Reading a minibinder interface, mutant by mutant

A tryptophan, the largest of the amino acids, sits on a beta strand of our target, leucyl/phenylalanyl-tRNA--protein transferase from the Terrabacteria group. What should an 87-residue minibinder offer the surface around it? Every structure and outcome here is a model's prediction, and none has been checked by experiment.

Target sequence: MQYDIASIIQGYAQGYFLMADDNDCLGWYGSRDRTLIPLDERFRYPKSLQRVLNQERFTVAINRDFAAVVAGCANRESTWISQELQEIYRLLYQTGYAYSFETWQGEELAGGILGIVIGGAFIGESMFYRIPEGSKVAMVKLVERLRQREFVMFDAQMMNPHLERFGAYRIKDKEYKTLLEKALLSPSTLI

Starting binder: MKVEKLSAEELINRSRVLMKVVREQWEKGELDLESAILARIGDRDVFIGNGIDDDGNPSYIVFDLATREKHELKSEEELRAFLESLE

Predicted complex (target, then binder):
């Protein structure tokens, strides 16, 4: 099935997300319990990460190398990021909806977070790292950026243990869609 | 690219296939995945969500992309009747 940008954005705007199945076929999926990364005082991280942050070993960039971040994410999550989904991310990037929030050590990409922005919603698709702590630093810096830009929500889709350390929490589908509607009306921009 | 135009019967057949997968996932654990169909019926572009409620019963949502109207339906019979009304 081919997708166009308007249809893809409407799917995300309705609270669905794309995933490839075991046969690399794309489908639209949702969940009754959606995972959010808090943008308020509930956001937290270990002291060991604060020490890494204080060392300032990484620089942050947005969309410096979007293709490298997509490729890195696809290697970690090959079961649901098919080649077709990678092409969709490239199209969303070219039209201003997809972003990579990156950490660098000089010319070396340390890690990145791939997401879709619609209004005041940052919808996190995937993340990866090449250098230890690269994606964790990216997470903290991304939350700081989203707060600064007055984003309404950071949607992480589904819970996993790595997200719990940042204060990730679940909300019911009805509450999620109410918050998403608010976010879509916000004039926020990541850059 | 164009959204595929389908009849109510074609959409019901696809919904049945998706509900089998959704049911299997629901029986395996606590993860409630909903699977959706993007299609045109009549002159409307819709998302049709196919899921399972907390009691294990089918739960359907038809969302009209242009009007942003959401219709919640509790059975395949209700879904079929609603989709037929849009044709």
């Amino acid at each position: 099935m081919q997708y166009d940008i308007a249809s893809i954005i409407q799917g995300y705007a309705q609270g669905y997300f794309l995933m490839a199945d075991d046969n690399d076929c794309l489908g639209w999926y949702g969940s009754r319990d959606r995972t959010l990364i808090p943008l308020d005082e509930r956001f937290r991280y270990p002291k060991s990460l604060q020490r890494v942050l204080n060392q300032e070993r990484f620089t942050v960039a947005i969309n410096r190398d979007f293709a490298a971040v997509v490729a890195g994410c696809a290697n970690r999550e090959s079961t649901w990021i098919s080649q077709e989904l990678q092409e969709i991310y490239r199209l969303l990037y070219q039209t201003g909806y997809a972003y990579s929030f990156e950490t660098w050590q000089g010319e070396e990409l340390a890690g990145g977070i791939l997401g879709i922005v619609i209004g005041g919603a940052f919808i996190g698709e995937s993340m990866f790292y090449r250098i230890p702590e690269g994606s964790k630093v990216a997470m903290v810096k991304l939350v700081e950026r989203l707060r600064q830009r007055e984003f309404v929500m950071f949607d992480a889709q589904m819970m996993n243990p790595h997200l719990e350390r940042f204060g990730a929490y679940r909300i019911k589908d009805k509450e999620y869609k109410t918050l998403l509607e608010k976010a879509l009306l916000s004039p926020s921009t990541l850059i | 690219m164009k959204v595929e135009k389908l009849s109510a019967e074609e959409l019901i057949n696809r919904s049945r296939v998706l509900m089998k997968v959704v049911r299997e996932q629901w029986e395996k654990g606590e993860l409630d995945l909903e699977s959706a169909i993007l299609a045109r019926i009549g002159d409307r572009d819709v998302f049709i969500g196919n899921g399972i409620d907390d009691d294990g019963n089918p739960s359907y949502i038809v969302f009209d992309l242009a009007t942003r109207e959401k219709h919640e339906l509790k059975s395949e019979e209700e879904l079929r009747a609603f989709l037929e009304s849009l044709e």

Each mutant is made from the best design so far, called the incumbent, and compared with it. Mutations are always in the binder.

1. Leu31Ser+Leu65Ile changes two loop leucines whose contacts are unknown, because the starting binder cannot be placed reliably on the target. Is this mutant predicted to strengthen or weaken binding? It is predicted to strengthen it, and becomes the incumbent. Binder Ser31 grazes target Arg32, while Ile65 rests against target Gln10. A more polar loop or a better-fitting branched side chain could help, but neither mutation can claim the credit alone.

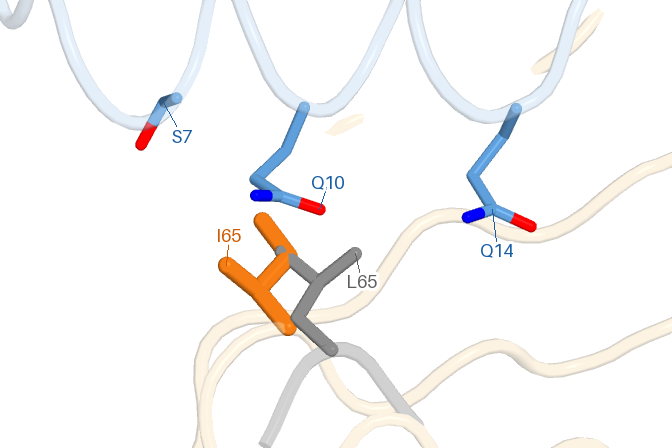
Leu65Ile, with the old side chain gray, the new one orange, and target Ser7, Gln10 and Gln14 blue. Each close-up shows one of several predicted models, with close polar atoms joined by dashes; the discussion ignores those that don't recur across predictions.

2. Ile61Ser, on the binder's third strand, replaces a side chain that only brushes target Lys177. What should we expect relative to the incumbent? Binding is likely improved in the model, so the serine stays. It lightly touches target Tyr16, while binder Glu34 settles against target Gly30 and binder Asp54 forms a salt bridge with target Arg32. The smaller residue may help indirectly, by letting other parts of the binder seat better.

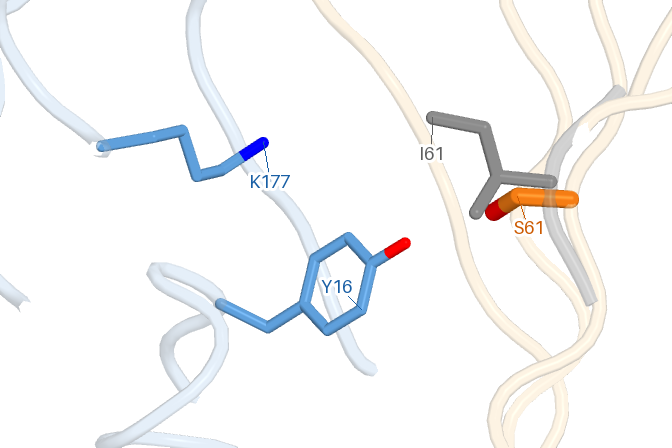
Ile61Ser, with target Tyr16 and Lys177.

3. Trp26Gln removes a large ring from the binder's first helix, where it makes glancing contact with target Arg32. Does this favour or disfavour binding? It is predicted to do neither, and the incumbent keeps its tryptophan. The glutamine finds no lasting partner on the target, which suggests that the ring's light touch contributes little.

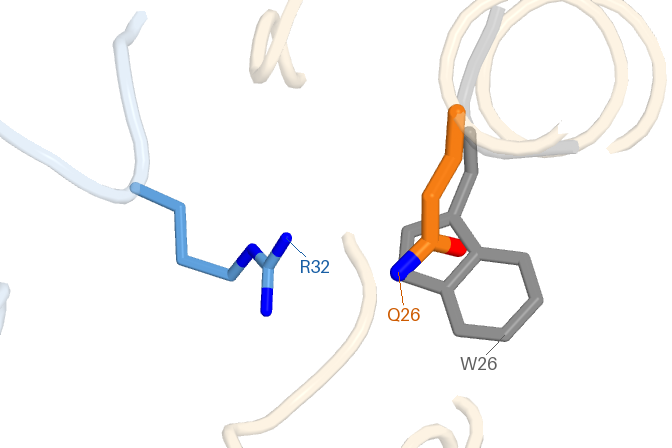
Trp26Gln, with target Arg32.

4. Glu34Phe+Leu38Val alters the binder's first strand, where Glu34 lies against target Gly30, their backbones hydrogen-bonded, and Leu38 touches target Ser7. If built, would this mutant beat the incumbent? Probably not; it is predicted to fall short. Phe34 keeps the backbone bond and spreads over target Tyr16, Gly30, Ser31, Arg32 and Asp173, while Val38 meets target Trp28. Binder Phe47, however, loses target Tyr16, so the new packing may come at the expense of the old. Either mutation could be responsible.

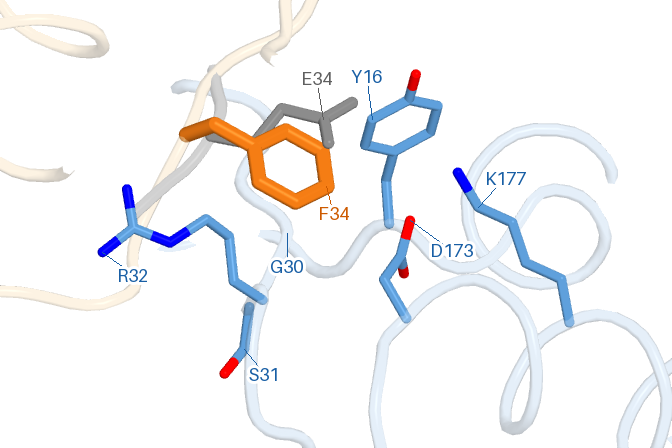
Glu34Phe, with target Tyr16, Gly30, Ser31, Arg32, Asp173 and Lys177.

5. Ser35Asp replaces a first-strand serine that hydrogen-bonds to the backbone of target Trp28. Does predicted binding grow stronger or weaker? It grows weaker, and the serine remains. Asp35 leans on target Tyr29 but lacks the hydrogen bond, and neighbouring binder Glu34 loses its packing against target Gly30. Serine can donate a hydrogen bond and a charged aspartate cannot, which plausibly explains the loss.

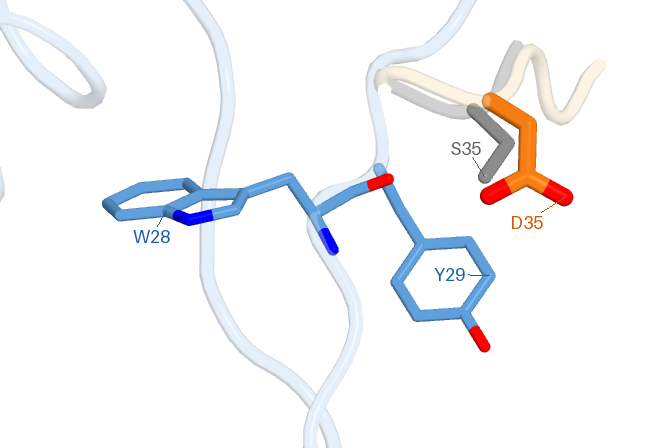
Ser35Asp, with target Trp28 and Tyr29.

6. Ala36Gly+Asp54Glu changes a first-strand alanine, which touches target Tyr16 and pairs with the backbone of target Trp28, and a loop aspartate salt-bridged to target Arg32. How is binding expected to compare with the incumbent's? It is predicted to be severely impaired, and both mutations are dropped. Gly36 keeps the backbone bond but has no methyl group to offer Tyr16, and Glu54 holds no stable target contact. Lost packing, a floppier strand and the broken salt bridge may all contribute.

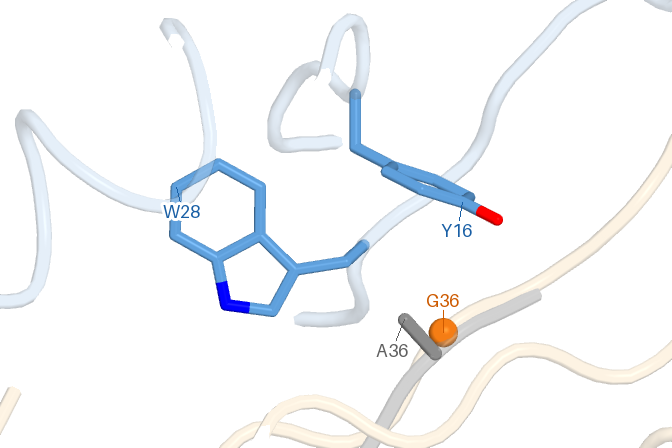
Ala36Gly, with target Tyr16 and Trp28.

7. Asp45Lys reverses the charge of a second-strand residue that has no consistent contact with the target. Is that favourable or unfavourable for binding? The prediction is favourable, and this mutant becomes the incumbent. Lys45 forms a salt bridge with target Asp4. A long, positive side chain apparently makes a partner of an acid that aspartate would tend to repel.

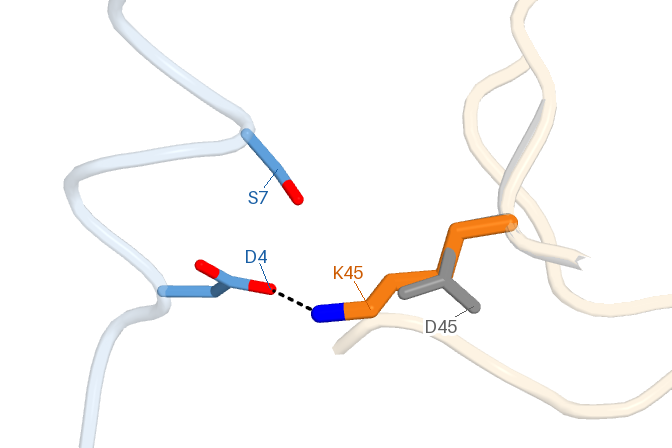
Asp45Lys, with target Asp4 and Ser7.

8. Met1Trp+Ser35Asp changes the binder's first residue, which nestles among target Tyr3, Leu18, Leu26 and Trp28 and bonds through its backbone to target Glu84, along with the serine bonded to Trp28's backbone. Would the pair outdo the incumbent? Probably not; modelled binding is weaker. Trp1 touches target Tyr3 and Ile8 but gives up methionine's other partners, and Asp35 again trades its hydrogen bond for contact with target Tyr29. The ring may fit poorly, though Ser35Asp is unfavourable alone and could account for the result.

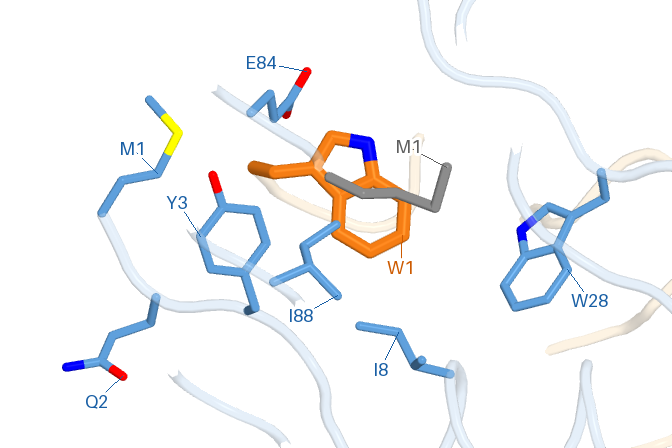
Met1Trp, with target residues including Tyr3, Ile8, Trp28 and Glu84.

9. Phe47Ser puts a small polar residue on the second strand, in place of a ring lying against target Gln10, Gly11, Tyr16 and Trp28. Should binding tighten or loosen? It is predicted to loosen greatly, so the incumbent stands. Ser47 touches and hydrogen-bonds to target Tyr16, but the binder shifts, and its Met1 leaves target Tyr3, Leu18 and Trp28. The ring seems to anchor the whole arrangement by filling the space over Gly11, which has no side chain.

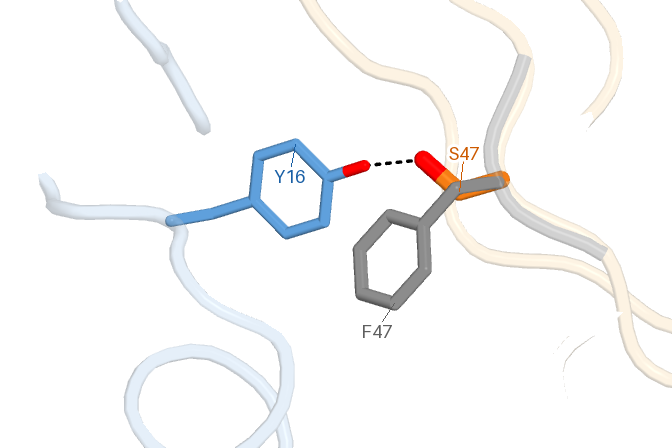
Phe47Ser, with target Tyr16 and the old binder laid onto the new pose.

10. Asp32Tyr replaces a loop residue that hydrogen-bonds to target Ser31, pairs with the backbone of target Arg32 and sits against the like-charged target Asp33. What is the likely result? Computed binding improves, and the tyrosine is carried forward. It lies against target Phe17 and Met158, while binder Ser31 and Leu33 gain backbone hydrogen bonds with target Arg32 and Gly30, respectively. Hydrophobic packing, relief of repulsion and better backbone pairing probably work together.

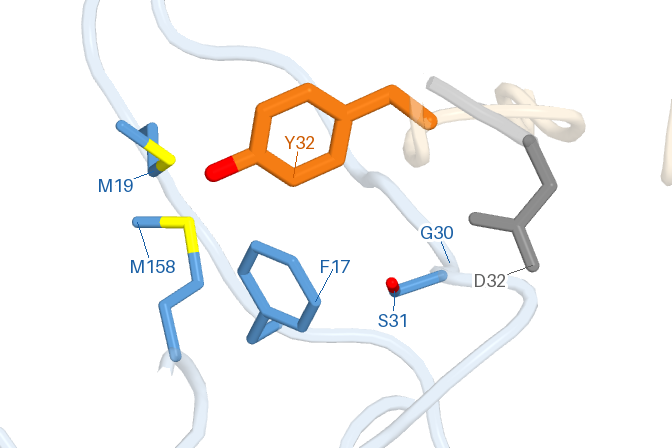
Asp32Tyr, with target Phe17, Met19, Gly30, Ser31 and Met158, and the old binder laid onto the new pose.

11. Lys45Asp exchanges the second-strand lysine, salt-bridged to target Asp4, for an acid. Does this help or hinder binding? In the model it hinders, and lysine is retained. Asp45 now places its negative charge near target Asp4, and binder Met1 loses its backbone bond to target Glu84. Swaps in both directions therefore support the inference that charge matters here.

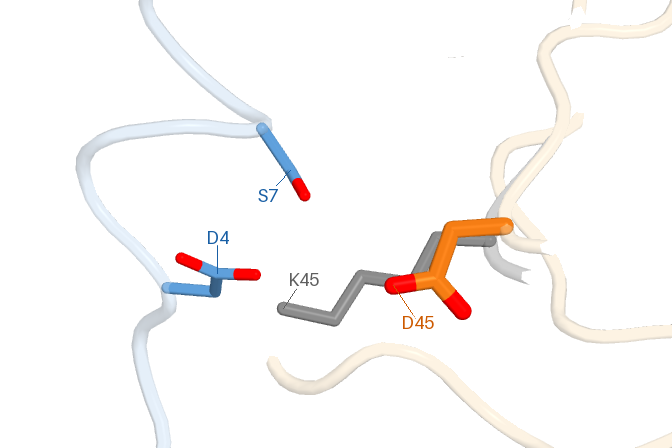
Lys45Asp, with target Asp4 and Ser7.

12. Val3Tyr enlarges a residue in the binder's opening loop that rests on target Asp4. Would this mutant bind better than the incumbent? Probably not; it is expected to trail, so valine stays. Tyr3 keeps the contact and adds a hydrogen bond to Asp4, and binder Lys70 gains one to target Gln14, but binder Met1 loses its bond to target Glu84. The larger ring may disturb the chain's end, though the contacts do not clearly explain the result.

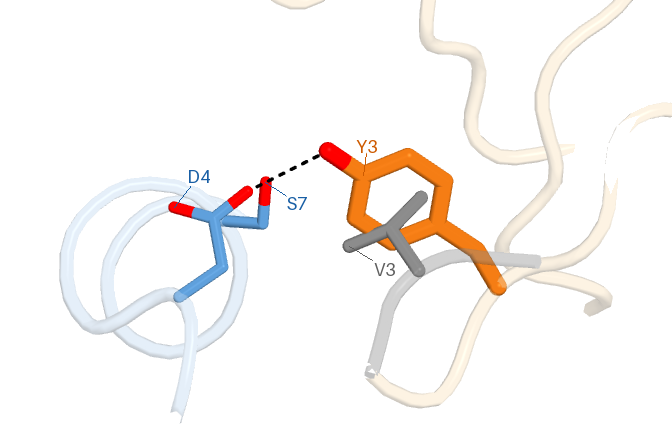
Val3Tyr, with target Asp4 and Ser7.

13. Glu34Phe now comes alone, replacing a first-strand glutamate that touches and hydrogen-bonds to both target Tyr16 and, backbone to backbone, target Gly30. Where should it stand against the incumbent? Predicted binding is impaired, and glutamate is kept. Phe34 holds the backbone bond and contacts target Tyr16, Gly30, Ser31 and Asp173, but the hydrogen bond to Tyr16 disappears. Binder Ser31 and Leu33 also lose their backbone pairing with the target. A bulky nonpolar ring seems ill suited to this polar spot.

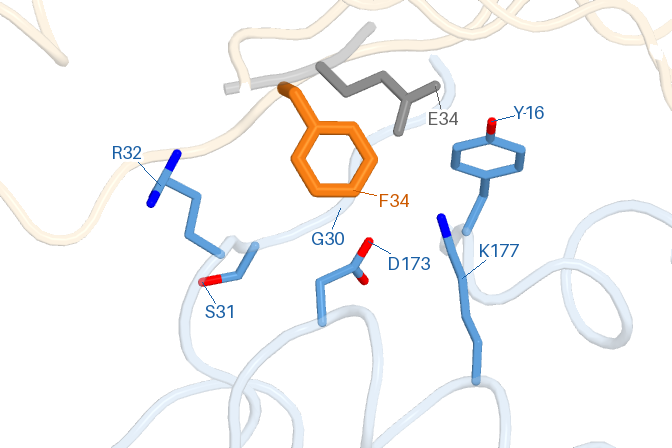
Glu34Phe, with target Tyr16, Gly30, Ser31, Arg32, Asp173 and Lys177.

14. Tyr32Ala+Asp54Gly trims two loop residues, the tyrosine lying on target Phe17 and Met158 and the aspartate salt-bridged to target Arg32. Is the prediction stronger binding or weaker? It is weaker, and neither mutation is kept. Ala32 touches target Arg32 and pairs with its backbone, Gly54 has no settled partner, and binder Ser31 and Leu33 lose their backbone pairing. Losing either the ring or the salt bridge could explain the decline.

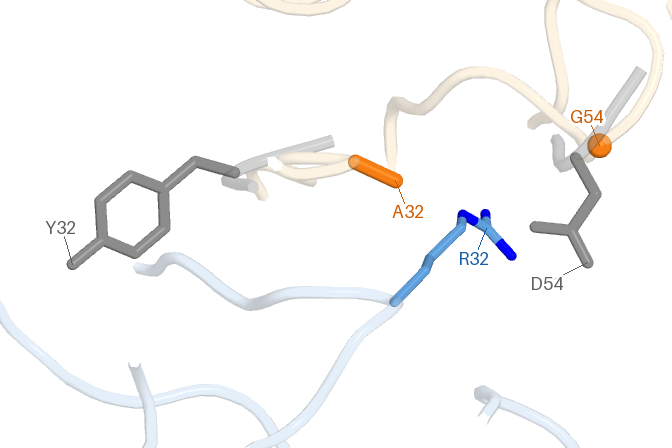
Tyr32Ala+Asp54Gly, with target Arg32 and the old binder laid onto the new pose.

15. Phe47Tyr adds a hydroxyl to the second-strand ring that sits among target Gln10, Gly11, Tyr16 and Trp28. Does the addition favour or disfavour binding? It does neither in the prediction, so phenylalanine stays. Tyr47 preserves those contacts, touches target Ser7 and hydrogen-bonds to the backbones of Ser7 and Gly11. The ring appears to be what counts, and the new bonds may only repay the cost of taking a hydroxyl out of water.

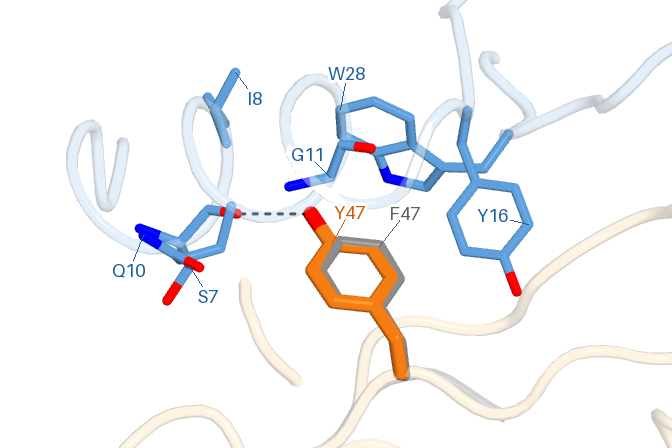
Phe47Tyr, with target Ser7, Ile8, Gln10, Gly11, Tyr16 and Trp28.

16. Tyr32Glu puts an acid in the binder loop where tyrosine meets target Phe17 and Met158. If made, would it surpass the incumbent? Probably not; its computed binding is weaker. Glu32 forms a salt bridge with target Arg32, but the hydrophobic contacts go, as does the backbone pairing of binder Ser31 and Leu33. Taken with the aspartate and alanine versions, this suggests that the ring is worth more here than a charge pair.

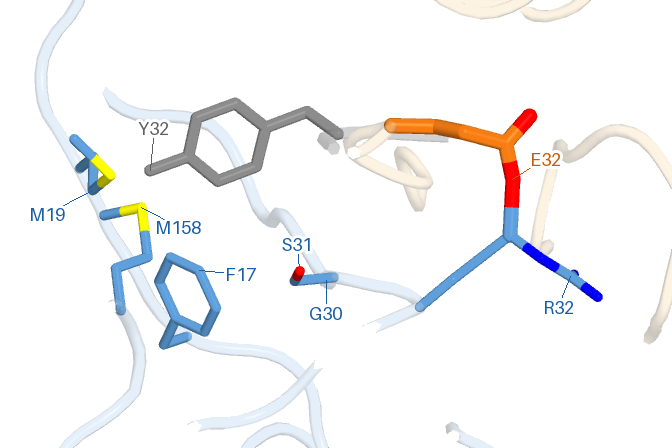
Tyr32Glu, with target Phe17, Met19, Gly30, Ser31, Arg32 and Met158.

17. Ser35Arg puts a long, positive side chain where the first-strand serine hydrogen-bonds to the backbone of target Trp28. What outcome would you expect? Binding is predicted to improve, and the arginine is kept. Arg35 preserves the hydrogen bond and also lies against target Tyr29, while binder Tyr32 gains contact with target Met19. Aspartate reaches Tyr29 too, so arginine's advantage probably lies in packing there while still donating the bond.

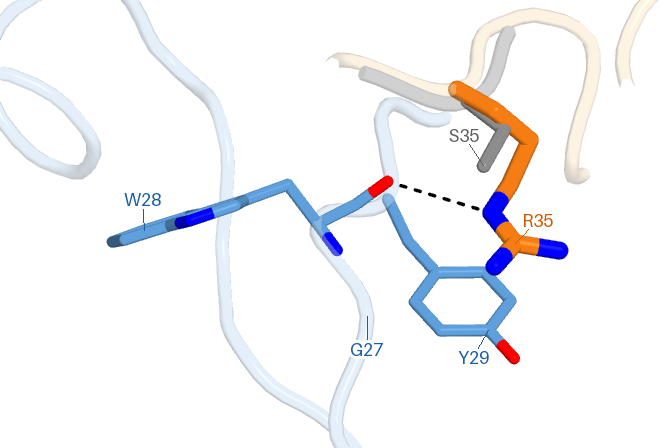
Ser35Arg, with target Gly27, Trp28 and Tyr29.

The best design overall is this last mutant, which carries Leu31Ser+Asp32Tyr+Ser35Arg+Asp45Lys+Ile61Ser+Leu65Ile. It is predicted to bind far better than the start, with a confidently modelled interface.

Final binder: MKVEKLSAEELINRSRVLMKVVREQWEKGESYLERAILARIGDRKVFIGNGIDDDGNPSYSVFDIATREKHELKSEEELRAFLESLE

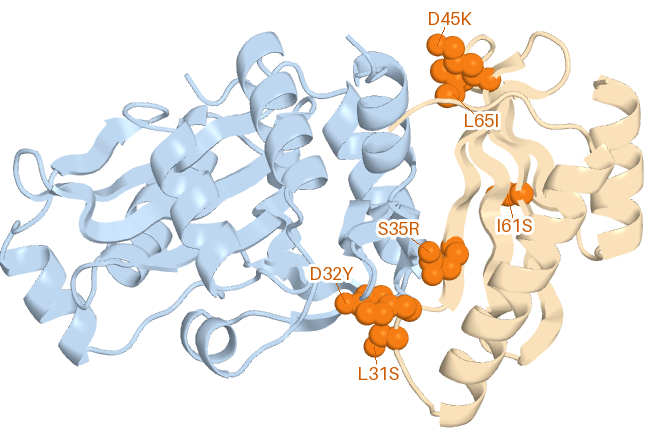
The final complex, with the target pale blue, the binder pale orange and the side chains that differ from the start as orange spheres.

So what does this target want? The predictions favour a binder whose residues 31 to 36 pair with the target backbone from Trp28 to Arg32. Along that stretch, they favour tyrosine at 32 for target Phe17, Met19 and Met158, glutamate at 34 for target Tyr16 and Lys177, and a long hydrogen-bond donor at 35 for target Trp28 and Tyr29. Elsewhere on the binder, they favour phenylalanine or tyrosine at 47 over target Gly11, a positive charge at 45 facing target Asp4, and a small serine at 61. Binder Met1, Ser31, Ala36, Asp54 and Ile65 are reasonable to keep, though the evidence for each comes from paired mutations.

The predictions argue most strongly against replacing the binder's ring at 47 with serine, and against Ala36Gly+Asp54Glu. They also disfavour acids at binder positions 32, 35 and 45, and bulky rings at 3 and 34, even where these bring new contacts of their own.